Binder edits against TsaE

The binder covers a surface made mostly of loops, where the target's N-terminus lies near a stretch mixing hydrophobic and charged side chains and a segment toward its C-terminus. The target is the tRNA threonylcarbamoyladenosine biosynthesis protein TsaE from the Bacteroidota/Chlorobiota group, and the binder is a helical miniprotein of 72 residues. Every structure and binding effect described here is a computational prediction, not a measurement.

Target sequence: MADLSRIDDLLPVETESPEATVTLGRKIATALERGDVVALVGDLGTGKTHLVSGVAAACGAGPGDVTSPTFTIAHEYASNPPVYHLDLYRLSGPEDVLSSGAAEYLDRDGICLVEWPERAGRLLPLDTVVLRLTHAGGDRRRIERPAMEDAQGE

Starting binder: MKTRKEKDKEFIEKLKANPNLTYDEFEKEGLEFIKKNGYSPEIGMDYLVSKMGRPELEEEYEKKKKKKKKKQ

The predicted pose of the binder on its target:
């Protein structure tokens, strides 16, 4: 069960390099535990994979374990707890996610980090933690929990 | 001692146990639960609607979602 107060102590933040984004991932991992799902929202190049590698490293994965095979949607790190990295970029929606088999990782007893979570839609668990990553100029990135907006037009 | 996952499951089952639940009641109860627990409204409401298995709730939810997108 994710410790949202610890996450909110870390965020929002701007990182100044890929290495700083990896370090942030290590810190966020201290707020995560088995069964947690983290949705990473952001355009290409905003550091999502660097953040994942930081989380995995904090859970004991080796540096050489950070690989994103071209044809593999899901990557499992040899860590404790296990870390699963889903990259849904190439899928078109929840039906595709189900038919690919990737949805099973959302229920596994480990930490699951999901890139392009919009493609999973309703498949994401209710208590999914959302992190938004955006460009902040040069090598700088902004990482935050999106604001809680209940309804537009309030 | 109930986990967050177990409390979430209990909440969903409570809503499903009311076959006469209106969309307005569903939305109010859902958003209140989501806010109380610090969950994401967009992800949370998508998930809750999907677990109800009631097409009329899903239709109303999708209609309101479209209106929010157009107002942006």

Each variant is built on and compared with the working design, the best one so far. All edits are to the binder.

1. Y39M+L48H. Binder Tyr39, in the loop between helices 2 and 3, rests against target Leu126 and Asp127, and Leu48 in helix 3 also meets Leu126. The predicted effect on binding, judged against the working design, is a reduction. The variant cannot be placed reliably on the target, so its contacts are unknown. Losing a ring and adding a polar histidine may both weaken the hydrophobic cover around Leu126.

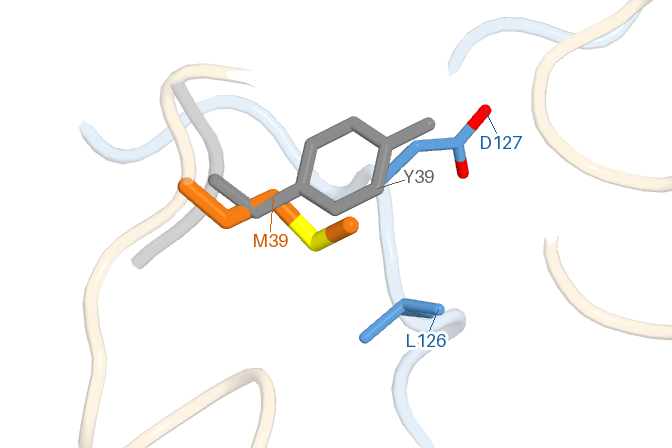
Y39M overlaid on the earlier pose near target Leu126 and Asp127, with the old side chain gray, the new one orange and target residues blue. Here and below, any dashes link polar atoms that lie close in one sampled model; the text follows the consensus of the predictions, so the two can differ.

2. D8F+Y47G. Asp8 in helix 1 touches target Leu126 and sits near the like charge of Asp127, while Tyr47 in helix 3 lies against Pro125 and Leu126. With these edits, the target is expected to find the binder a looser partner. No dependable pose emerges. Glycine removes a broad contact surface and favors helices poorly, which could outweigh any relief of charge repulsion.

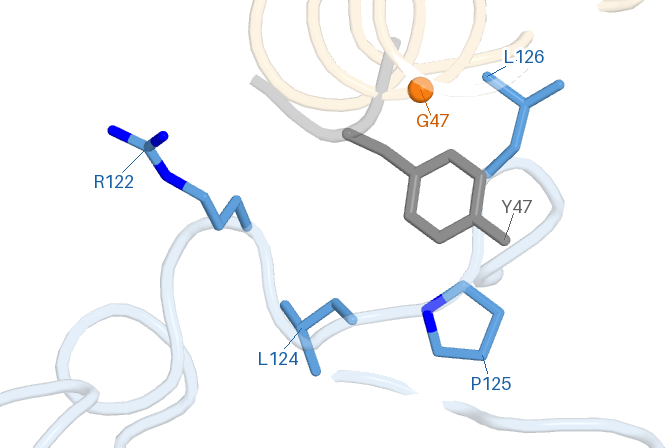
Y47G beside target Arg122, Leu124, Pro125 and Leu126.

3. Y47V+L48F. These helix 3 neighbors both contact target Leu126, and Tyr47 also reaches Pro125. The variant shows poorer predicted binding, and its placement is uncertain. Both new side chains are hydrophobic, which suggests that shape matters here as well as hydrophobicity.

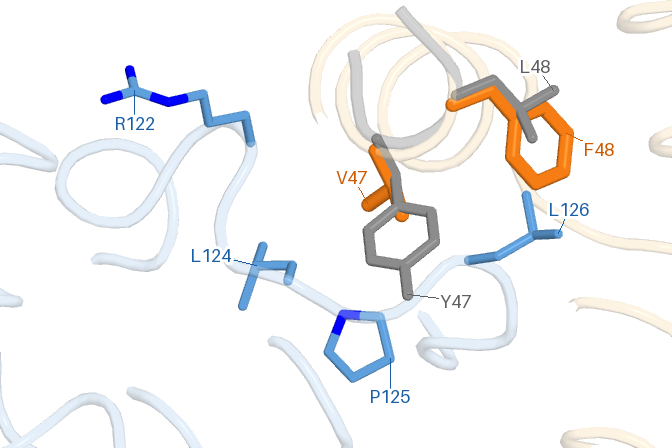
Y47V+L48F overlaid on the earlier pose near target Pro125 and Leu126.

4. K35Y+P41L. Lys35 in helix 2 and Pro41 at the start of helix 3 both lean on target Met148. Against the working design, the variant loses on predicted affinity. Its binding mode is unresolved. Methionine usually welcomes nonpolar neighbors, so the cost may lie in added bulk or the loss of proline's rigidity.

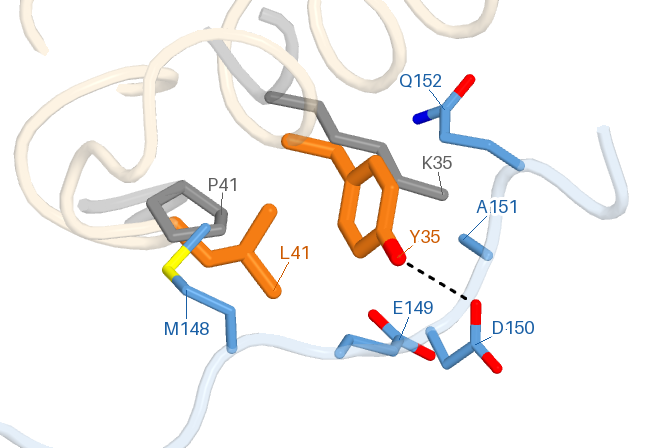
K35Y+P41L near target Met148 and Glu149.

5. K5R+K35N. Lys5 in helix 1 forms a salt bridge with target Asp127, and Lys35 touches Met148. This variant is modelled to bind the target worse, without a trustworthy pose. Arginine keeps the positive charge, whereas asparagine gives up the long carbon chain that could lie along Met148. Either edit may be responsible.

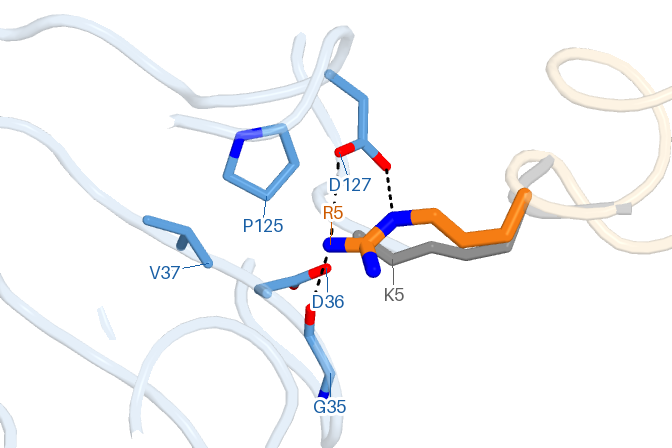
K5R near target Asp36 and Asp127.

6. P41M+Y47G. Pro41 contacts target Met148, and Tyr47 covers Pro125 and Leu126. The computed change in binding is a decrease. The model settles on no clear arrangement. Y47G has now lost alongside different partner edits, which points to the ring being useful without proving it.

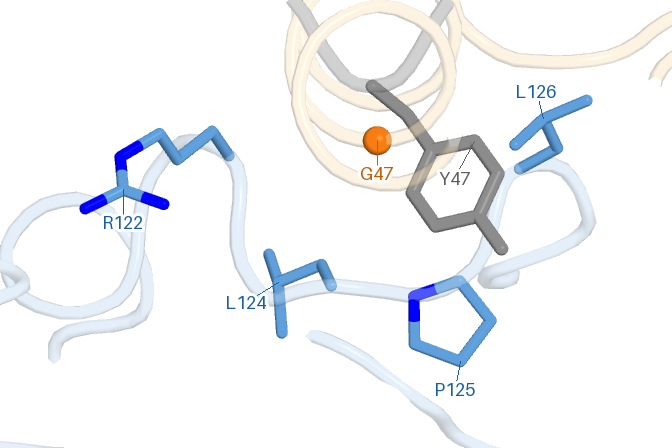
Y47G with target Leu124, Pro125 and Leu126.

7. R4V+Y39H. Arg4 in helix 1 touches target Met1 and Asp127 and hydrogen-bonds to the backbone of Ala2, while Tyr39 meets Leu126 and Asp127. The effect on predicted binding is a reduction, and the new contacts cannot be read with confidence. Valine lacks arginine's reach and hydrogen-bonding groups, and histidine probably covers Leu126 less well than tyrosine.

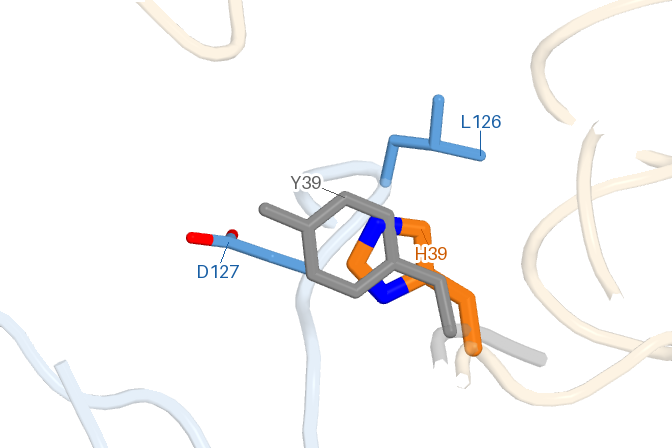
Y39H next to target Leu126 and Asp127.

8. F33L+Y39Q. Phe33 in helix 2 and Tyr39 both press on target Leu126, with Tyr39 also beside Asp127. With these edits built in, the binder is predicted to be a looser partner. Where it sits is unclear. Removing both rings plausibly leaves a less complete pocket for the target's leucine.

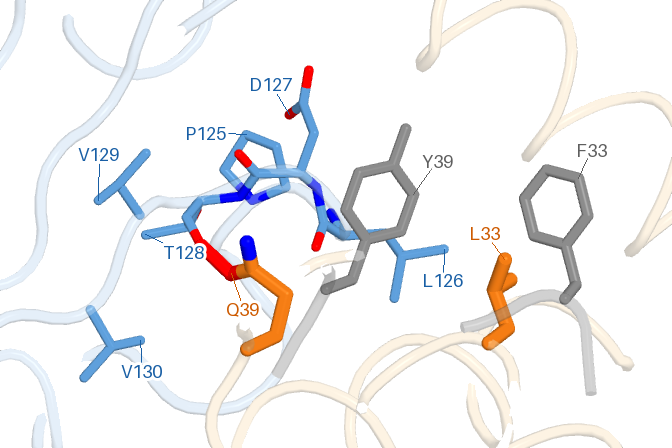
F33L+Y39Q around target Pro125, Leu126 and Asp127.

9. K35R+I43V. Lys35 lies against target Met148, and Ile43 in helix 3 contacts Leu124, Thr128 and Val130. The variant shows better computed binding and becomes the working design. Arg35 retains the Met148 contact, while Val43 keeps only Leu124. A smaller side chain may let helix 3 seat more comfortably, or arginine may suit Met148 better, but the contacts alone do not explain the gain.

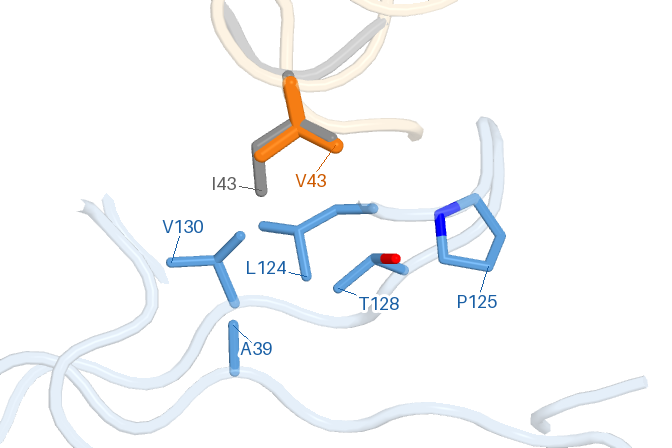
I43V among target Leu124, Thr128 and Val130.

10. G38L+Y39A. In the binder's loop, Gly38 makes a backbone hydrogen bond to target Arg145, and Tyr39 rests on Leu126 and Asp127. Against the working design, the variant loses heavily on predicted affinity. No reliable complex is obtained. Glycine allows backbone angles that leucine resists, so the loop may change shape just as it loses its ring.

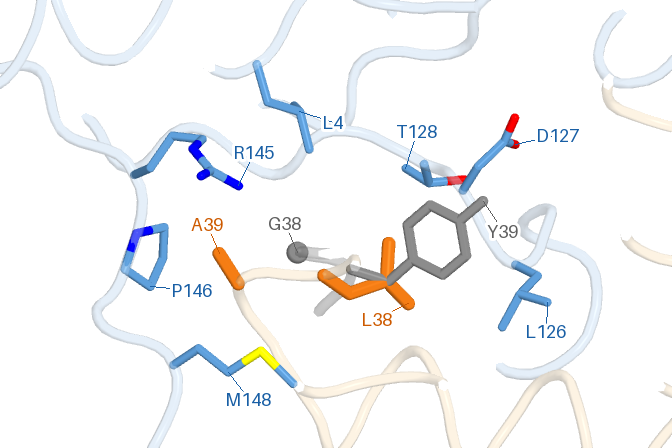
G38L+Y39A overlaid on the earlier pose near target Leu126, Asp127 and Arg145.

11. F33Y+L48R. Both original side chains touch target Leu126. This variant is expected to bind the target far worse, and its position is poorly defined. The edits bring a hydroxyl and a positive charge into a hydrophobic contact, where shedding their water is likely to be costly.

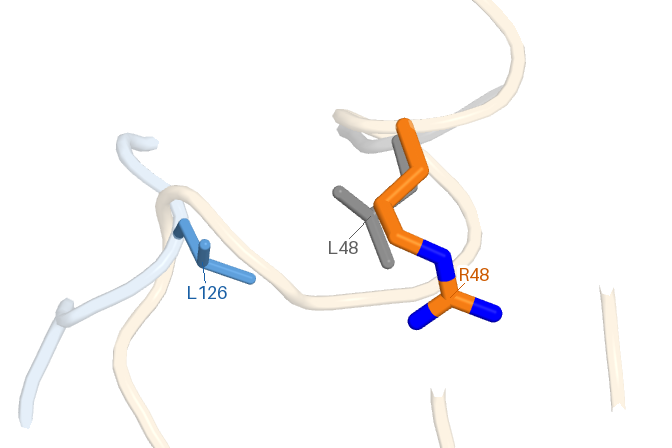
L48R overlaid on the earlier pose beside target Leu126.

12. R4Y+D8L. In the working design, Arg4 touches target Met1, and Asp8 contacts Leu126 close to the negative Asp127. The predicted change in binding is a large decrease. The pose is too uncertain to interpret. Leucine removes the repulsion, but this face of helix 1 may need polar groups near Asp127.

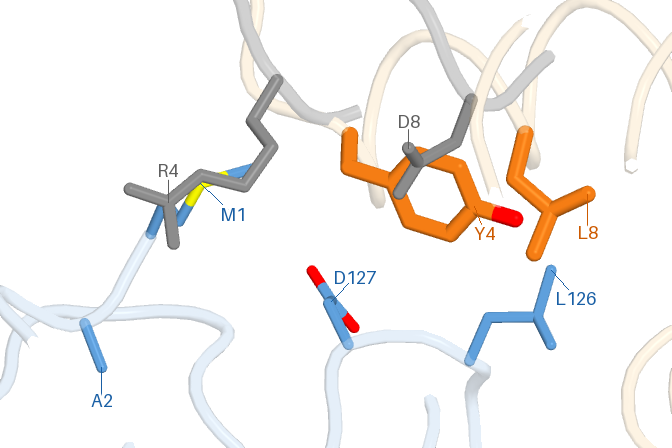
R4Y+D8L near target Met1, Ala2, Leu126 and Asp127.

13. G38A+S50H. The backbone of Gly38 hydrogen-bonds to target Arg145, and Ser50 in helix 3 sits against Arg122. The modelled effect on binding is a large reduction, with no well-defined placement. Even a methyl group may strain the loop at position 38, and histidine may crowd Arg122.

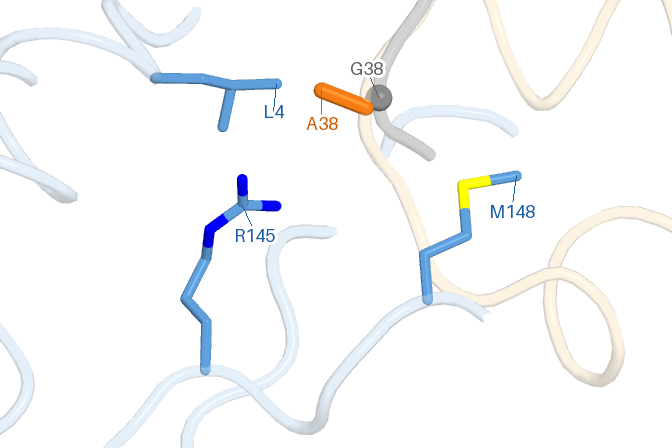
G38A overlaid on the earlier pose near target Leu4, Arg145 and Met148.

14. R4Y+V43L. Arg4 contacts target Met1, and Val43 contacts Leu124. The target is expected to find this variant a much looser partner. Its contacts remain undetermined. Leucine may fit position 43 poorly, but R4Y also appears in the large loss of variant 12 and could account for both results.

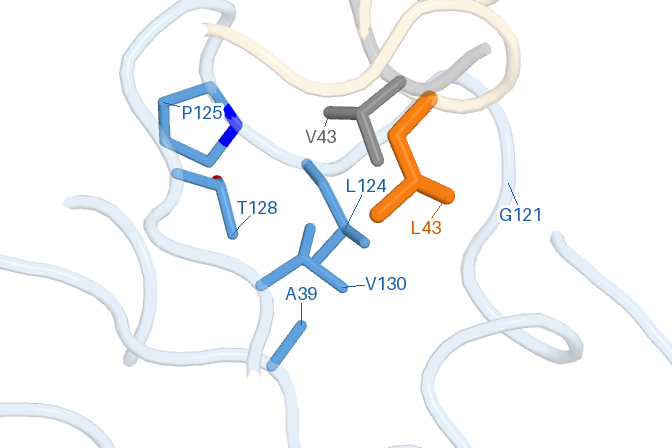
V43L among target Leu124, Thr128 and Val130.

15. R35D+P41K. Arg35 and Pro41 both border target Met148. The variant shows far poorer predicted binding and takes up no convincing pose. Aspartate offers methionine little nonpolar surface and puts negative charge near an acidic stretch of the target, while lysine gives up proline's constraint on the backbone.

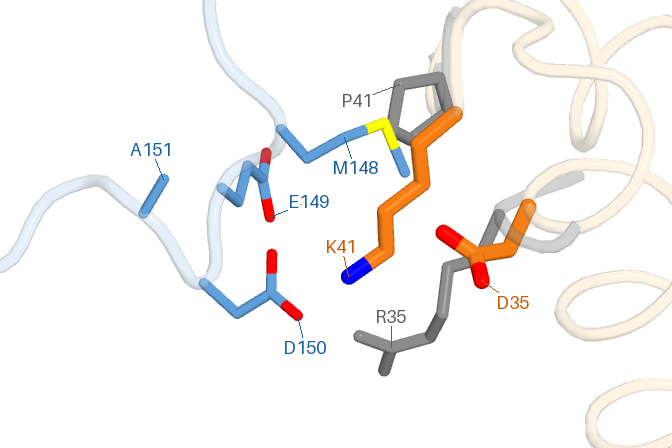
R35D+P41K near target Met148, Glu149 and Asp150.

16. K9E+S40N. Lys9 in helix 1 has no lasting contact with the target, and Ser40 in the loop touches target Val130. Against the working design, the variant wins by a wide margin on predicted affinity and takes its place. Glu9 likewise makes no stable contact, and Asn40 still meets Val130, so the contacts leave the gain unexplained. Asparagine might fit better or cap helix 3, and glutamate might stabilize the lysine-rich helix 1.

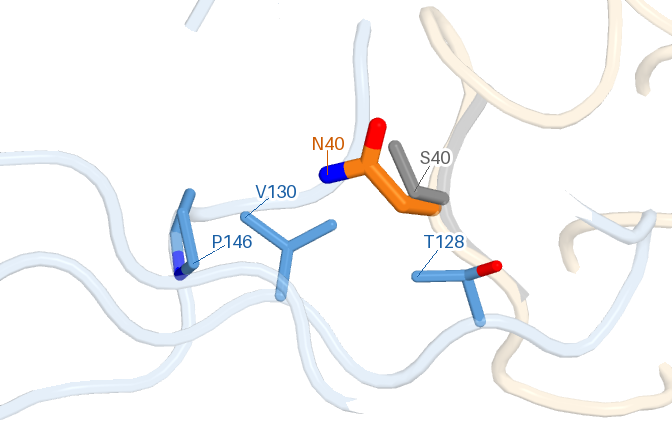
S40N beside target Thr128, Val130 and Pro146.

17. Y39D+K68R. Tyr39 lies against target Leu126 and Asp127, and Lys68 in helix 4 forms a salt bridge with Glu149 in the working design. This variant is computed to bind the target far worse. It cannot be positioned with confidence. Y39D is the likelier cause, since it removes the ring and sets a negative charge beside Asp127, whereas K68R preserves charge.

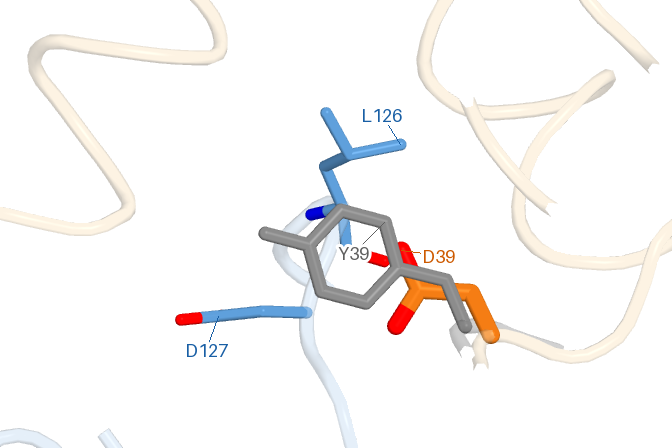
Y39D overlaid on the earlier pose next to target Leu126 and Asp127.

18. L48V+K68L. Leu48 contacts target Leu126, and Lys68 pairs with Glu149. The predicted change in binding is a decrease. Val48 only grazes Leu126, and Leu68 trades the salt bridge for contact with target Ala151 and Gln152. That new contact apparently does not repay the shorter reach at position 48 and the lost charge pair.

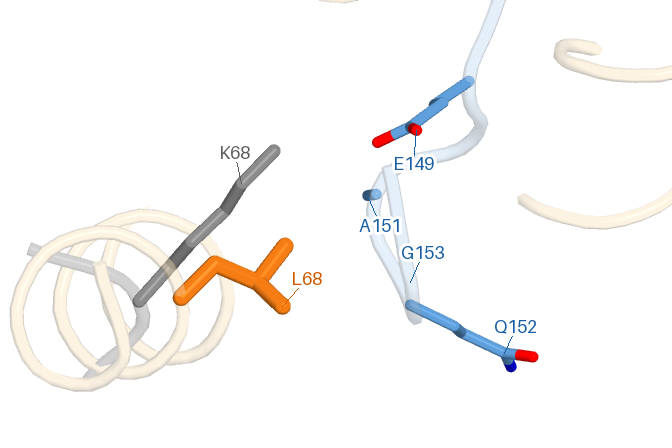
K68L near target Glu149, Ala151 and Gln152.

19. D8N+S50A. Asp8 touches target Leu126, and Ser50 sits against Arg122. The predicted effect on binding is an improvement, and both edits are kept. Asn8 stays on Leu126 and adds a hydrogen bond to Asp127, while Ala50 stays on Arg122. Elsewhere, binder Lys5 regains its salt bridge with Asp127, and Phe33 and Ile34 return to Leu126. A neutral amide probably suits Asp127 better than another acid does, and alanine may steady helix 3, though their contributions cannot be separated.

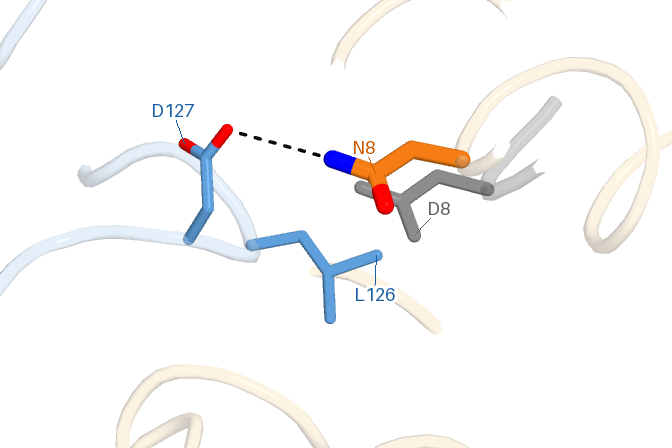
D8N beside target Leu126 and Asp127.

Variant 19 is the best design overall, carrying D8N+K9E+K35R+S40N+I43V+S50A. It is predicted to bind far better than the starting binder, and its interface is modelled with confidence.

Final binder: MKTRKEKNEEFIEKLKANPNLTYDEFEKEGLEFIRKNGYNPEVGMDYLVAKMGRPELEEEYEKKKKKKKKKQ

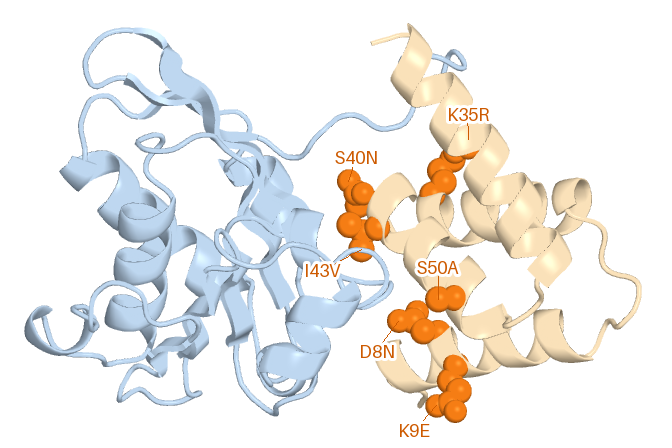
The whole final complex, with the target pale blue, the binder pale orange and side chains that differ from the start as orange spheres.

The predictions favor a binder that surrounds target Leu126 with hydrophobic side chains, here Phe33, Ile34, Tyr39, Tyr47 and Leu48, with Tyr47 also covering Pro125. Every variant that alters position 33, 39, 47 or 48 fares worse. Because edits always come in pairs, these preferences are inferences about each position.

Next to that cluster, the predictions favor positive charges and hydrogen-bond donors for target Asp127. In the final model, binder Lys5 forms a salt bridge with it, Asn8 hydrogen-bonds to it, and Arg4 pairs with both Asp127 and Asp36 while touching Met1. The binder's loop and helix 3 do best with compact residues: Gly38 for the backbone bond to target Arg145, Asn40 at Val130, Pro41 at Met148, Val43 at Leu124 and Ala50 at Arg122. Glu9 and Arg35 arrive in improved variants but are not part of the final interface.

The changes to avoid, on these predictions, are shrinking or adding polarity to the hydrophobic cluster around Leu126, placing acids or large nonpolar groups on helix 1 beside Asp127, replacing Gly38 or Pro41, and adding bulk at positions 43 and 50.